The target was the protein with UniProt accession Q9LMT1, and the binder was a nanobody of 125 residues. All structures and statements about binding below came from computation, and none from experiment.

Target sequence: MLEKESDLTAMEKPNNKHAADSFSSEDLVSPVKKAKKSEEVSGGGEAVAAVGNREAEEDKPSFVSEEKKEFLVEADVAEDKGARHTMEDVWVVLPDASLDFPGTLRCAHFAIYDGHGGRLAAEFAKKHLHLNVLSAGLPRELLDVKVAKKAILEGFRKTDELLLQKSVSGGWQDGATAVCVWILDQKVFVANIGDAKAVLARSSTTNELGNHTEAGNPLKAIVLTREHKAIYPQERSRIQKSGGVISSNGRLQGRLEVSRAFGDRHFKKFGVSATPDIHAFELTERENFMILGCDGLWEVFGPSDAVGFVQKLLKEGLHVSTVSRRLVKEAVKERRCKDNCTAIVIVFKRV

Starting nanobody, numbered sequentially rather than by an antibody scheme: QVQLVESGGGLVQAGGSLRLSCAASGSISSSYAMGWYRQAPGKQRELVAAIYSKGSTHYADSVKGRFTISRGNAKNTVYLQMNSLSVEDTAVYYCAAEVMTEDELVGFSYTEYHWGQGTQVTVSS

Co-folded model of the target and the binder:
């Protein structure tokens, strides 16, 4: 057991609202996921094979699927305490997230951890999750979606295991939700526990009913995460089977609203899980940007509302750092968000 | 397919009150937000009030304290109570909802804004 996480300069907070619920493994194994992919396996490598031997050597439409998706990734974060005395949100923005694990695949990582009951779990996750995911074998040379998802799952498990050990020895009661992104080459992996949300802004191929063409084609807001709340059926079943009681206010044992989080040591025996939902998708020219946000952002922005706000600012030429600040400022100052508010905007630019 | 139908518009004297209703039909159960926008002649459509899925509300500065947005028991109806109306409140008022649409067999959902046809509110002095 190692505890190198020293200095938890986490913020202090009177955490009180976390909502979320979704079943991670369900999403992973559900047939709604793409087929086993072998497909992406893309055979890419061998796709050459598919290239048609005939000489298809250079006529190959490689520019169509294999190498055309080169993207620059630009991202920034903004945060505000809102009306709280403390800041319990913690964030990570690593456009180059290789750390001590170099390799040929681009690796970027972004995360928001929304702490409750104290800041210690969120700071622990900030310090350890990505390292644990890398150590569990996140691909650095040859992309393999199954290996990446397995590394992310193991990273969450290991991070929570270590956090729980630290919590016992340190007397911590803290917990934290998470919404995390890894970008490996041109694939994006999104993982979440709890009620923070990731939203993708994606181009439509046809004009939608009611779209306003003068402002350009509106982007669709795709919600990449499911909330994990104790009252949702799948989460409730696990909690009740473990002996947990969900009170009339929707909280486990009358206290915890989320059903998945890092930490929350005393609730783990009642079925609170750190197992994430994990989704993956390929970047194409249709994916314009993502917004990661804690529940404070989403209390005053619907997903399409937030995507439209960000799209407008990006079309005006504003840099992502200004865009993220304006989004949080709108949430807090104009829309009067009372909770901590943190947002990361991740922009995909084709080269 | 979601449809939004507004009612309650009309002519009212300055200082008076109106209550607008918006009834949603179709698959509205997963709305993230519902709200009211208005468009005066020659002006751009502007947000008036929104209510979010957890019950948080937001109001434009020009209507704070005078207008109240609320949801009905079935959650597919929103109301806008408009008090102390003035001639500057004259506009077509549109109901809007941001709704999760299940799309693709693949575990992702989209959200989309849906709009009503609008109801005219005219405030005479």

The site on the target combined a strand, K220 to V223, with a partly helical stretch from E299 to D305. Around them lay several basic residues, including R202, R226, K229, R286 and R335. The starting nanobody met the strand with CDR3 and the helical stretch with all three CDRs.

## E98Q

The CDR3 edit E98Q gave a far poorer predicted binder than the starting design. Binder E98 had rested against target G302, P303 and S304, hydrogen bonding to both the backbone and side chain of S304, whereas the mutant could not be placed reliably. Glutamine is similar in size but neutral, which suggested that this spot needed a carboxylate to accept hydrogen bonds.

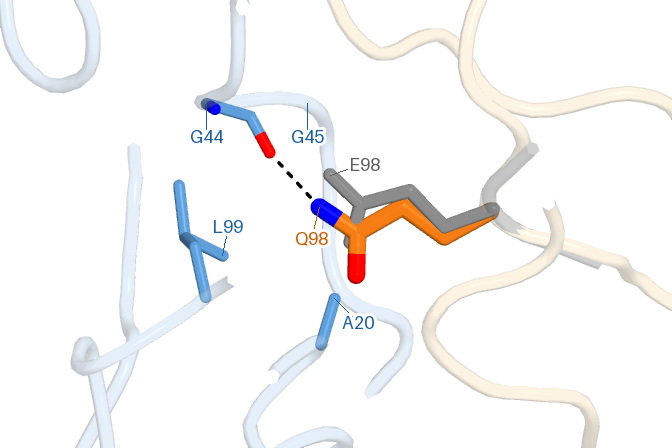
E98Q, with the old side chain in gray, the new one in orange, and target A20, G44, G45 and L99 in blue. Throughout, dashed lines are the polar contacts of just the one model drawn; the text goes by what most predictions agree on, which may be fewer bonds.

## E112K

Predicted affinity fell with E112K, also in CDR3. The glutamate had formed a salt bridge with target K220, and the mutant had no dependable binding position. A lysine facing another lysine would plausibly have turned attraction into repulsion.

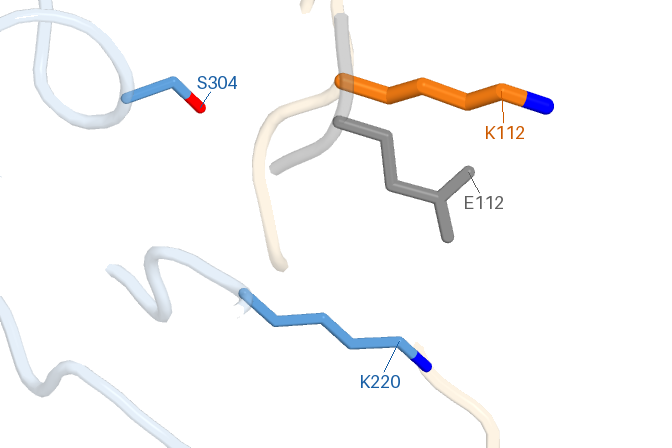
E112K with target K220 and S304.

## V106N

The CDR3 edit V106N left predicted binding about the same and was not kept. The valine had made no consistent contact. In a shifted pose, the asparagine and binder F108 both lay against target S25 and L28, and binder Y52 hydrogen bonded to target D305, all without evident benefit.

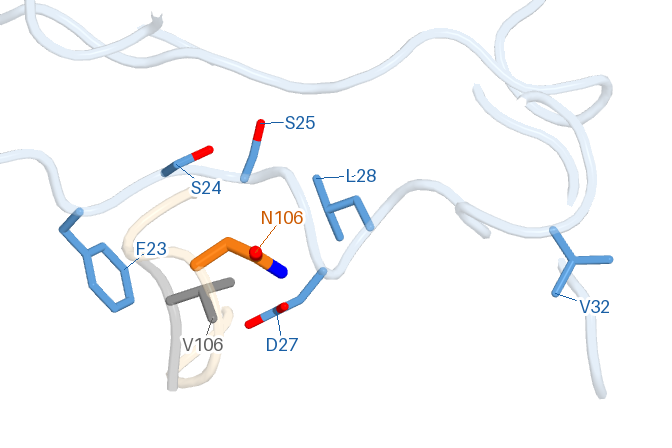
V106N with target F23, S25, L28 and V32.

## V106T

At the same position, V106T was favored by the calculation and became the best design so far. The threonine only grazed target V48 and A49, but the pose moved, bringing binder Y32 against target G302 and binder M100 against target V223. The gain may therefore have been indirect.

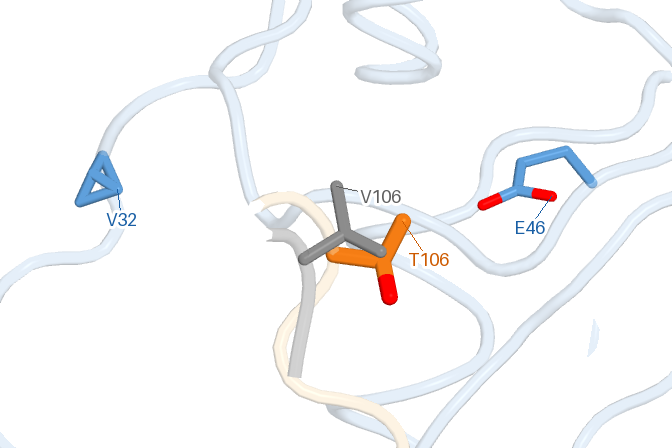
V106T with target V32 and E46.

## S31E and L105M

Combining S31E in CDR1 with L105M in CDR3 made the nanobody far less likely to bind, by the model. Binder S31 had lacked a stable partner, and L105 had only brushed target A49. Such sparse contacts did not explain why the mutant found no convincing pose, and neither edit could be blamed alone.

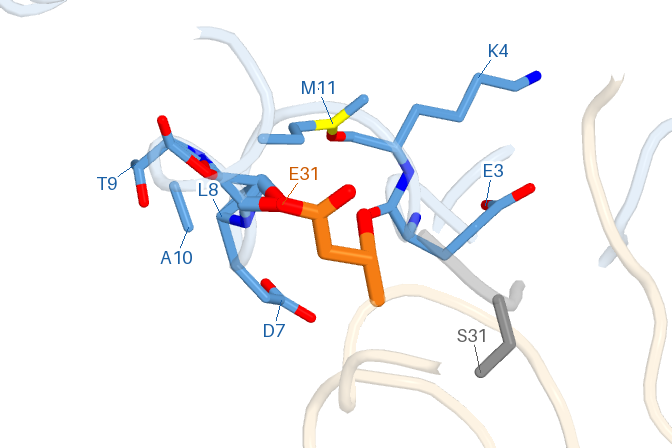
S31E with target E3, K4, D7 and L8.

## L105M and F108M

The CDR3 mutant carrying L105M and F108M was expected to be a slightly weaker binder. The F108 ring had packed against target I222, L224 and H279. Of these, M108 retained only I222 as the pose shifted, adding target A50 and V51, while M105 reached target S25, P31 and V32. These new contacts may not quite have replaced the fit of the ring.

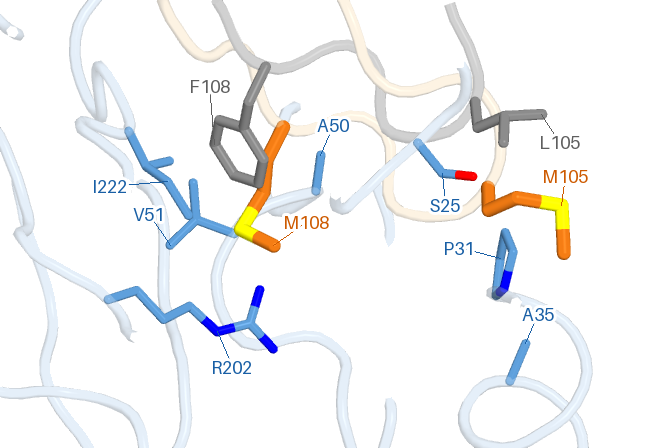
L105M and F108M with target S25, P31, A50, V51 and I222.

## E98I and Y113F

Predicted affinity fell sharply when E98I and Y113F were made together in CDR3. Both original residues had touched target S304, and no trustworthy complex emerged without them. Isoleucine could not supply the glutamate's hydrogen bonds, a likely cause in view of E98Q, although loss of the tyrosine hydroxyl may have contributed.

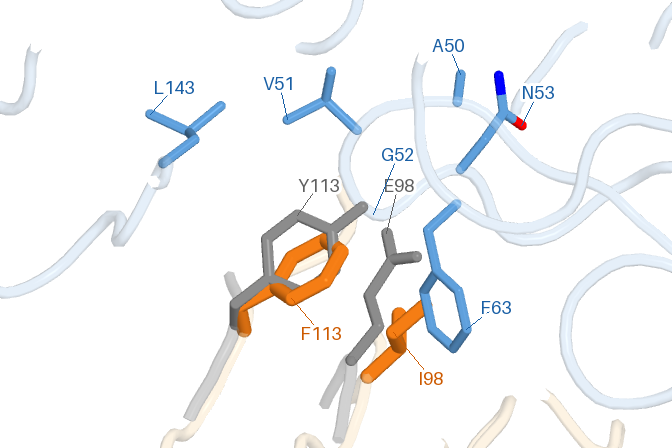
E98I and Y113F with target A50 to N53, F63 and L143.

## M100E and L105E

The CDR3 edits M100E and L105E produced a far better predicted binder, and both were carried forward with V106T. Where the leucine had hardly met the target, E105 formed salt bridges with target R202 and R286. E100 gave up the methionine's contact with target V223 and found no regular partner. In the shifted pose, binder D103 paired with target K220, although E98 lost its bond to the S304 side chain. Charge pairing by E105 seemed the likeliest source of the gain, but that edit was not tested alone.

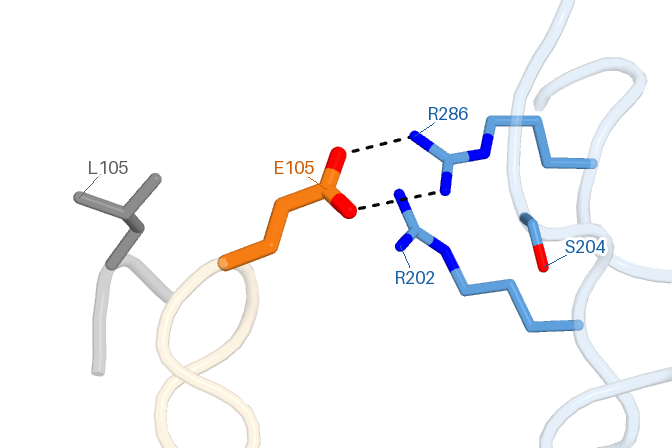
L105E with target R202, S204 and R286.

## Y52F and H58Q

In CDR2, Y52F with H58Q made no appreciable difference to predicted affinity, and neither was retained. F52 still lay on target E299 and V300, and also on F301, but lacked the tyrosine's hydrogen bonds to R335 and the V300 backbone. Q58 stayed against target R335 without the histidine's bond to the E334 backbone. Those bonds were perhaps dispensable, or offset by a new salt bridge from binder K54 to target E299.

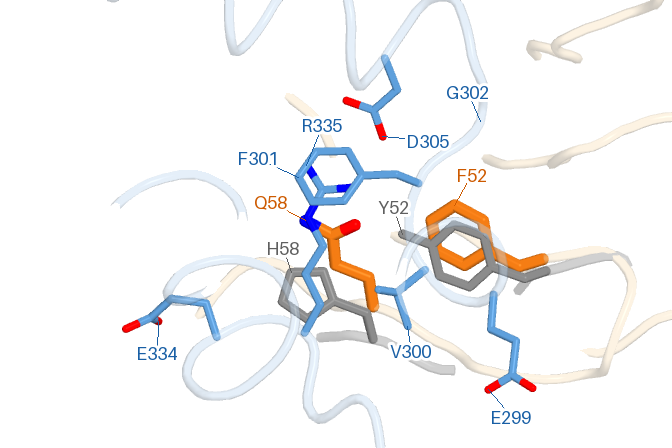
Y52F and H58Q with target E299, V300, F301, E334 and R335.

## K54Y and H58Q

Pairing H58Q with another CDR2 edit, K54Y, was disfavored by the calculation. The tyrosine removed a positive charge near target K229 and hydrogen bonded to the backbone of target W298, E299 and V300. However, Q58 again lacked the bond to E334, and binder T111 lost its backbone bond to target S304. Since H58Q had been tolerated alongside Y52F, K54Y was the more probable cause, despite its added contacts.

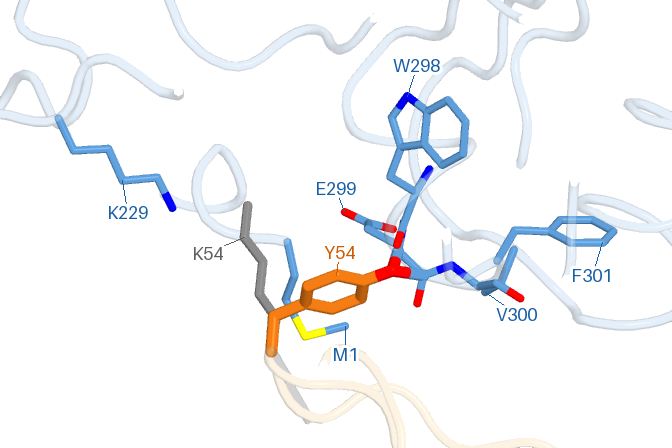
K54Y with target K229, W298, E299 and V300.

## E98M and S109F

With E98M and S109F in CDR3, the nanobody was expected to be a much weaker binder, and its placement became uncertain. Binder S109 had bonded to target V223 backbone to backbone, which phenylalanine could in principle also do. Suspicion thus fell mainly on removal of the E98 carboxylate from beside target S304.

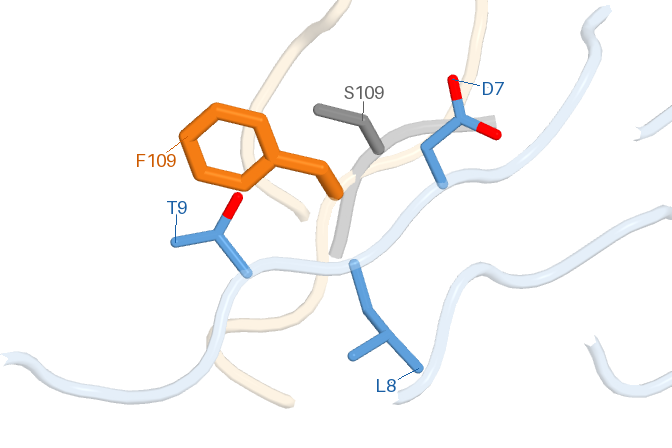
S109F with target D7, L8 and T9.

## H58R and S109Y

Predicted affinity rose with H58R in CDR2 and S109Y in CDR3, making this mutant the best design so far. The longer arginine formed a salt bridge with target E330 while remaining against R335, despite their like charges. Y109 preserved the backbone bond to target V223, so an aromatic ring could be accommodated here. As the pose adjusted, binder E100 paired with target R226, and E98 regained its bond to the S304 side chain. The contributions of the two edits could not be separated.

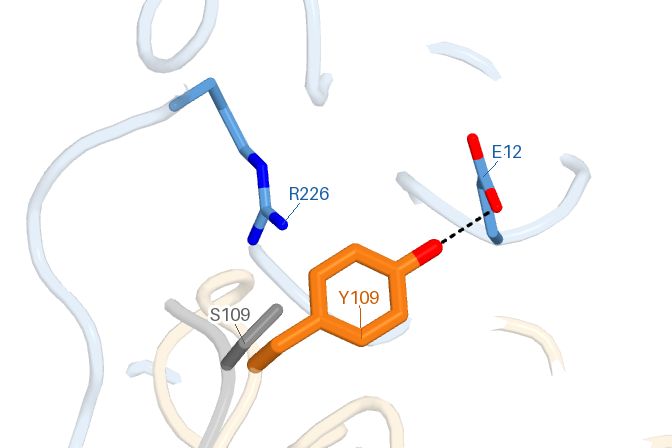
S109Y with target E12 and R226.

## E98H and Y109H

The calculation heavily disfavored the CDR3 edits E98H and Y109H. The old residues had hydrogen bonded to target S304 and V223, respectively, but the mutant yielded no credible pose. Position 109 had accepted both serine and tyrosine, so loss of E98 was again the likelier explanation.

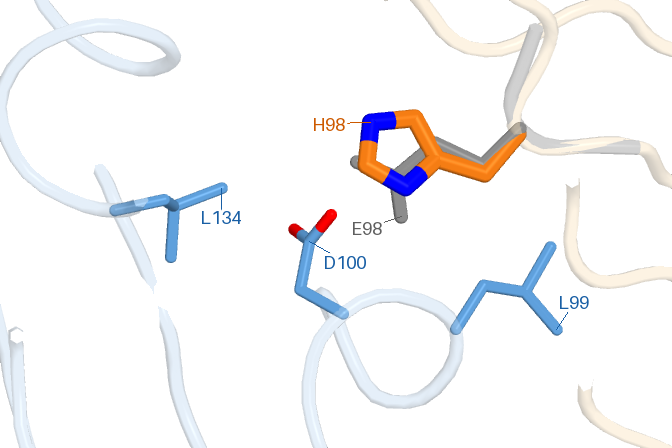
E98H with target L99, D100 and L134.

## K54G and F108Y

A poorer predicted binder resulted from K54G in CDR2 with F108Y in CDR3. In the best design so far, K54 had formed salt bridges with target D195 and D295, which glycine could not make. Y108 kept target I222 and L224, lost H279, and hydrogen bonded to S38 and the A280 backbone. The pose also shifted, separating binder E100 from target R226. Lost charge pairing may have outweighed the new bonds, though either edit could have been responsible.

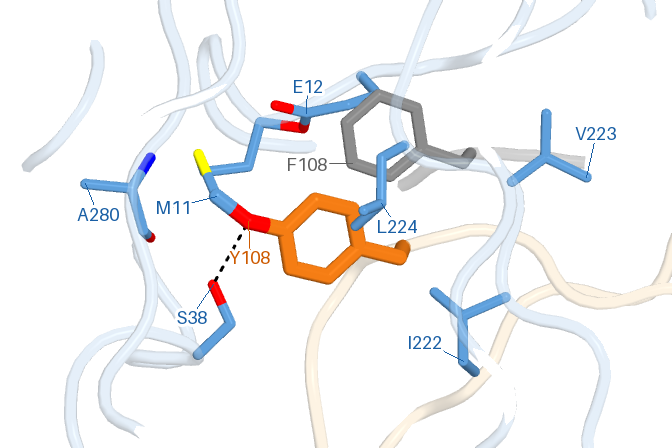
F108Y with target S38, I222, L224 and A280.

## The final design and the target's preferences

The best design overall carried H58R, M100E, L105E, V106T and S109Y, and was a far better predicted binder than the start.

Final sequence: QVQLVESGGGLVQAGGSLRLSCAASGSISSSYAMGWYRQAPGKQRELVAAIYSKGSTRYADSVKGRFTISRGNAKNTVYLQMNSLSVEDTAVYYCAAEVETEDEETGFYYTEYHWGQGTQVTVSS

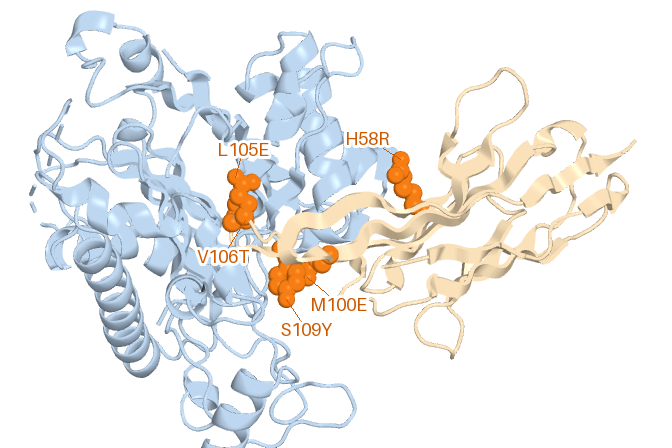
The final complex, with the target in pale blue, the binder in pale orange and side chains that differ from the start as orange spheres.

The predictions favored an interface carried mainly by CDR3. Glutamate at binder position 98, against target G302 to S304, was the clearest requirement, since every mutant lacking it fared far worse. The backbones of binder residues 109 and 111 paired with target V223 and A221, while the rings of F108 and Y110 covered target I222 and its neighbors. Around this core, the favored designs set acidic side chains against basic target residues: E105 with R202 and R286, D103 with K220, and E100 with R226. Threonine was preferred at 106.

In CDR2, the predictions favored positive charge, with K54 facing target D195 and D295 and R58 facing E330, and they tolerated either tyrosine or phenylalanine at 52. They argued against replacing E98 or putting lysine at 112 and, less firmly because the edits were paired, against replacing K54 or F108 or combining S31E with L105M. Extra contacts with the target's N-terminal region were no dependable sign of better predicted binding.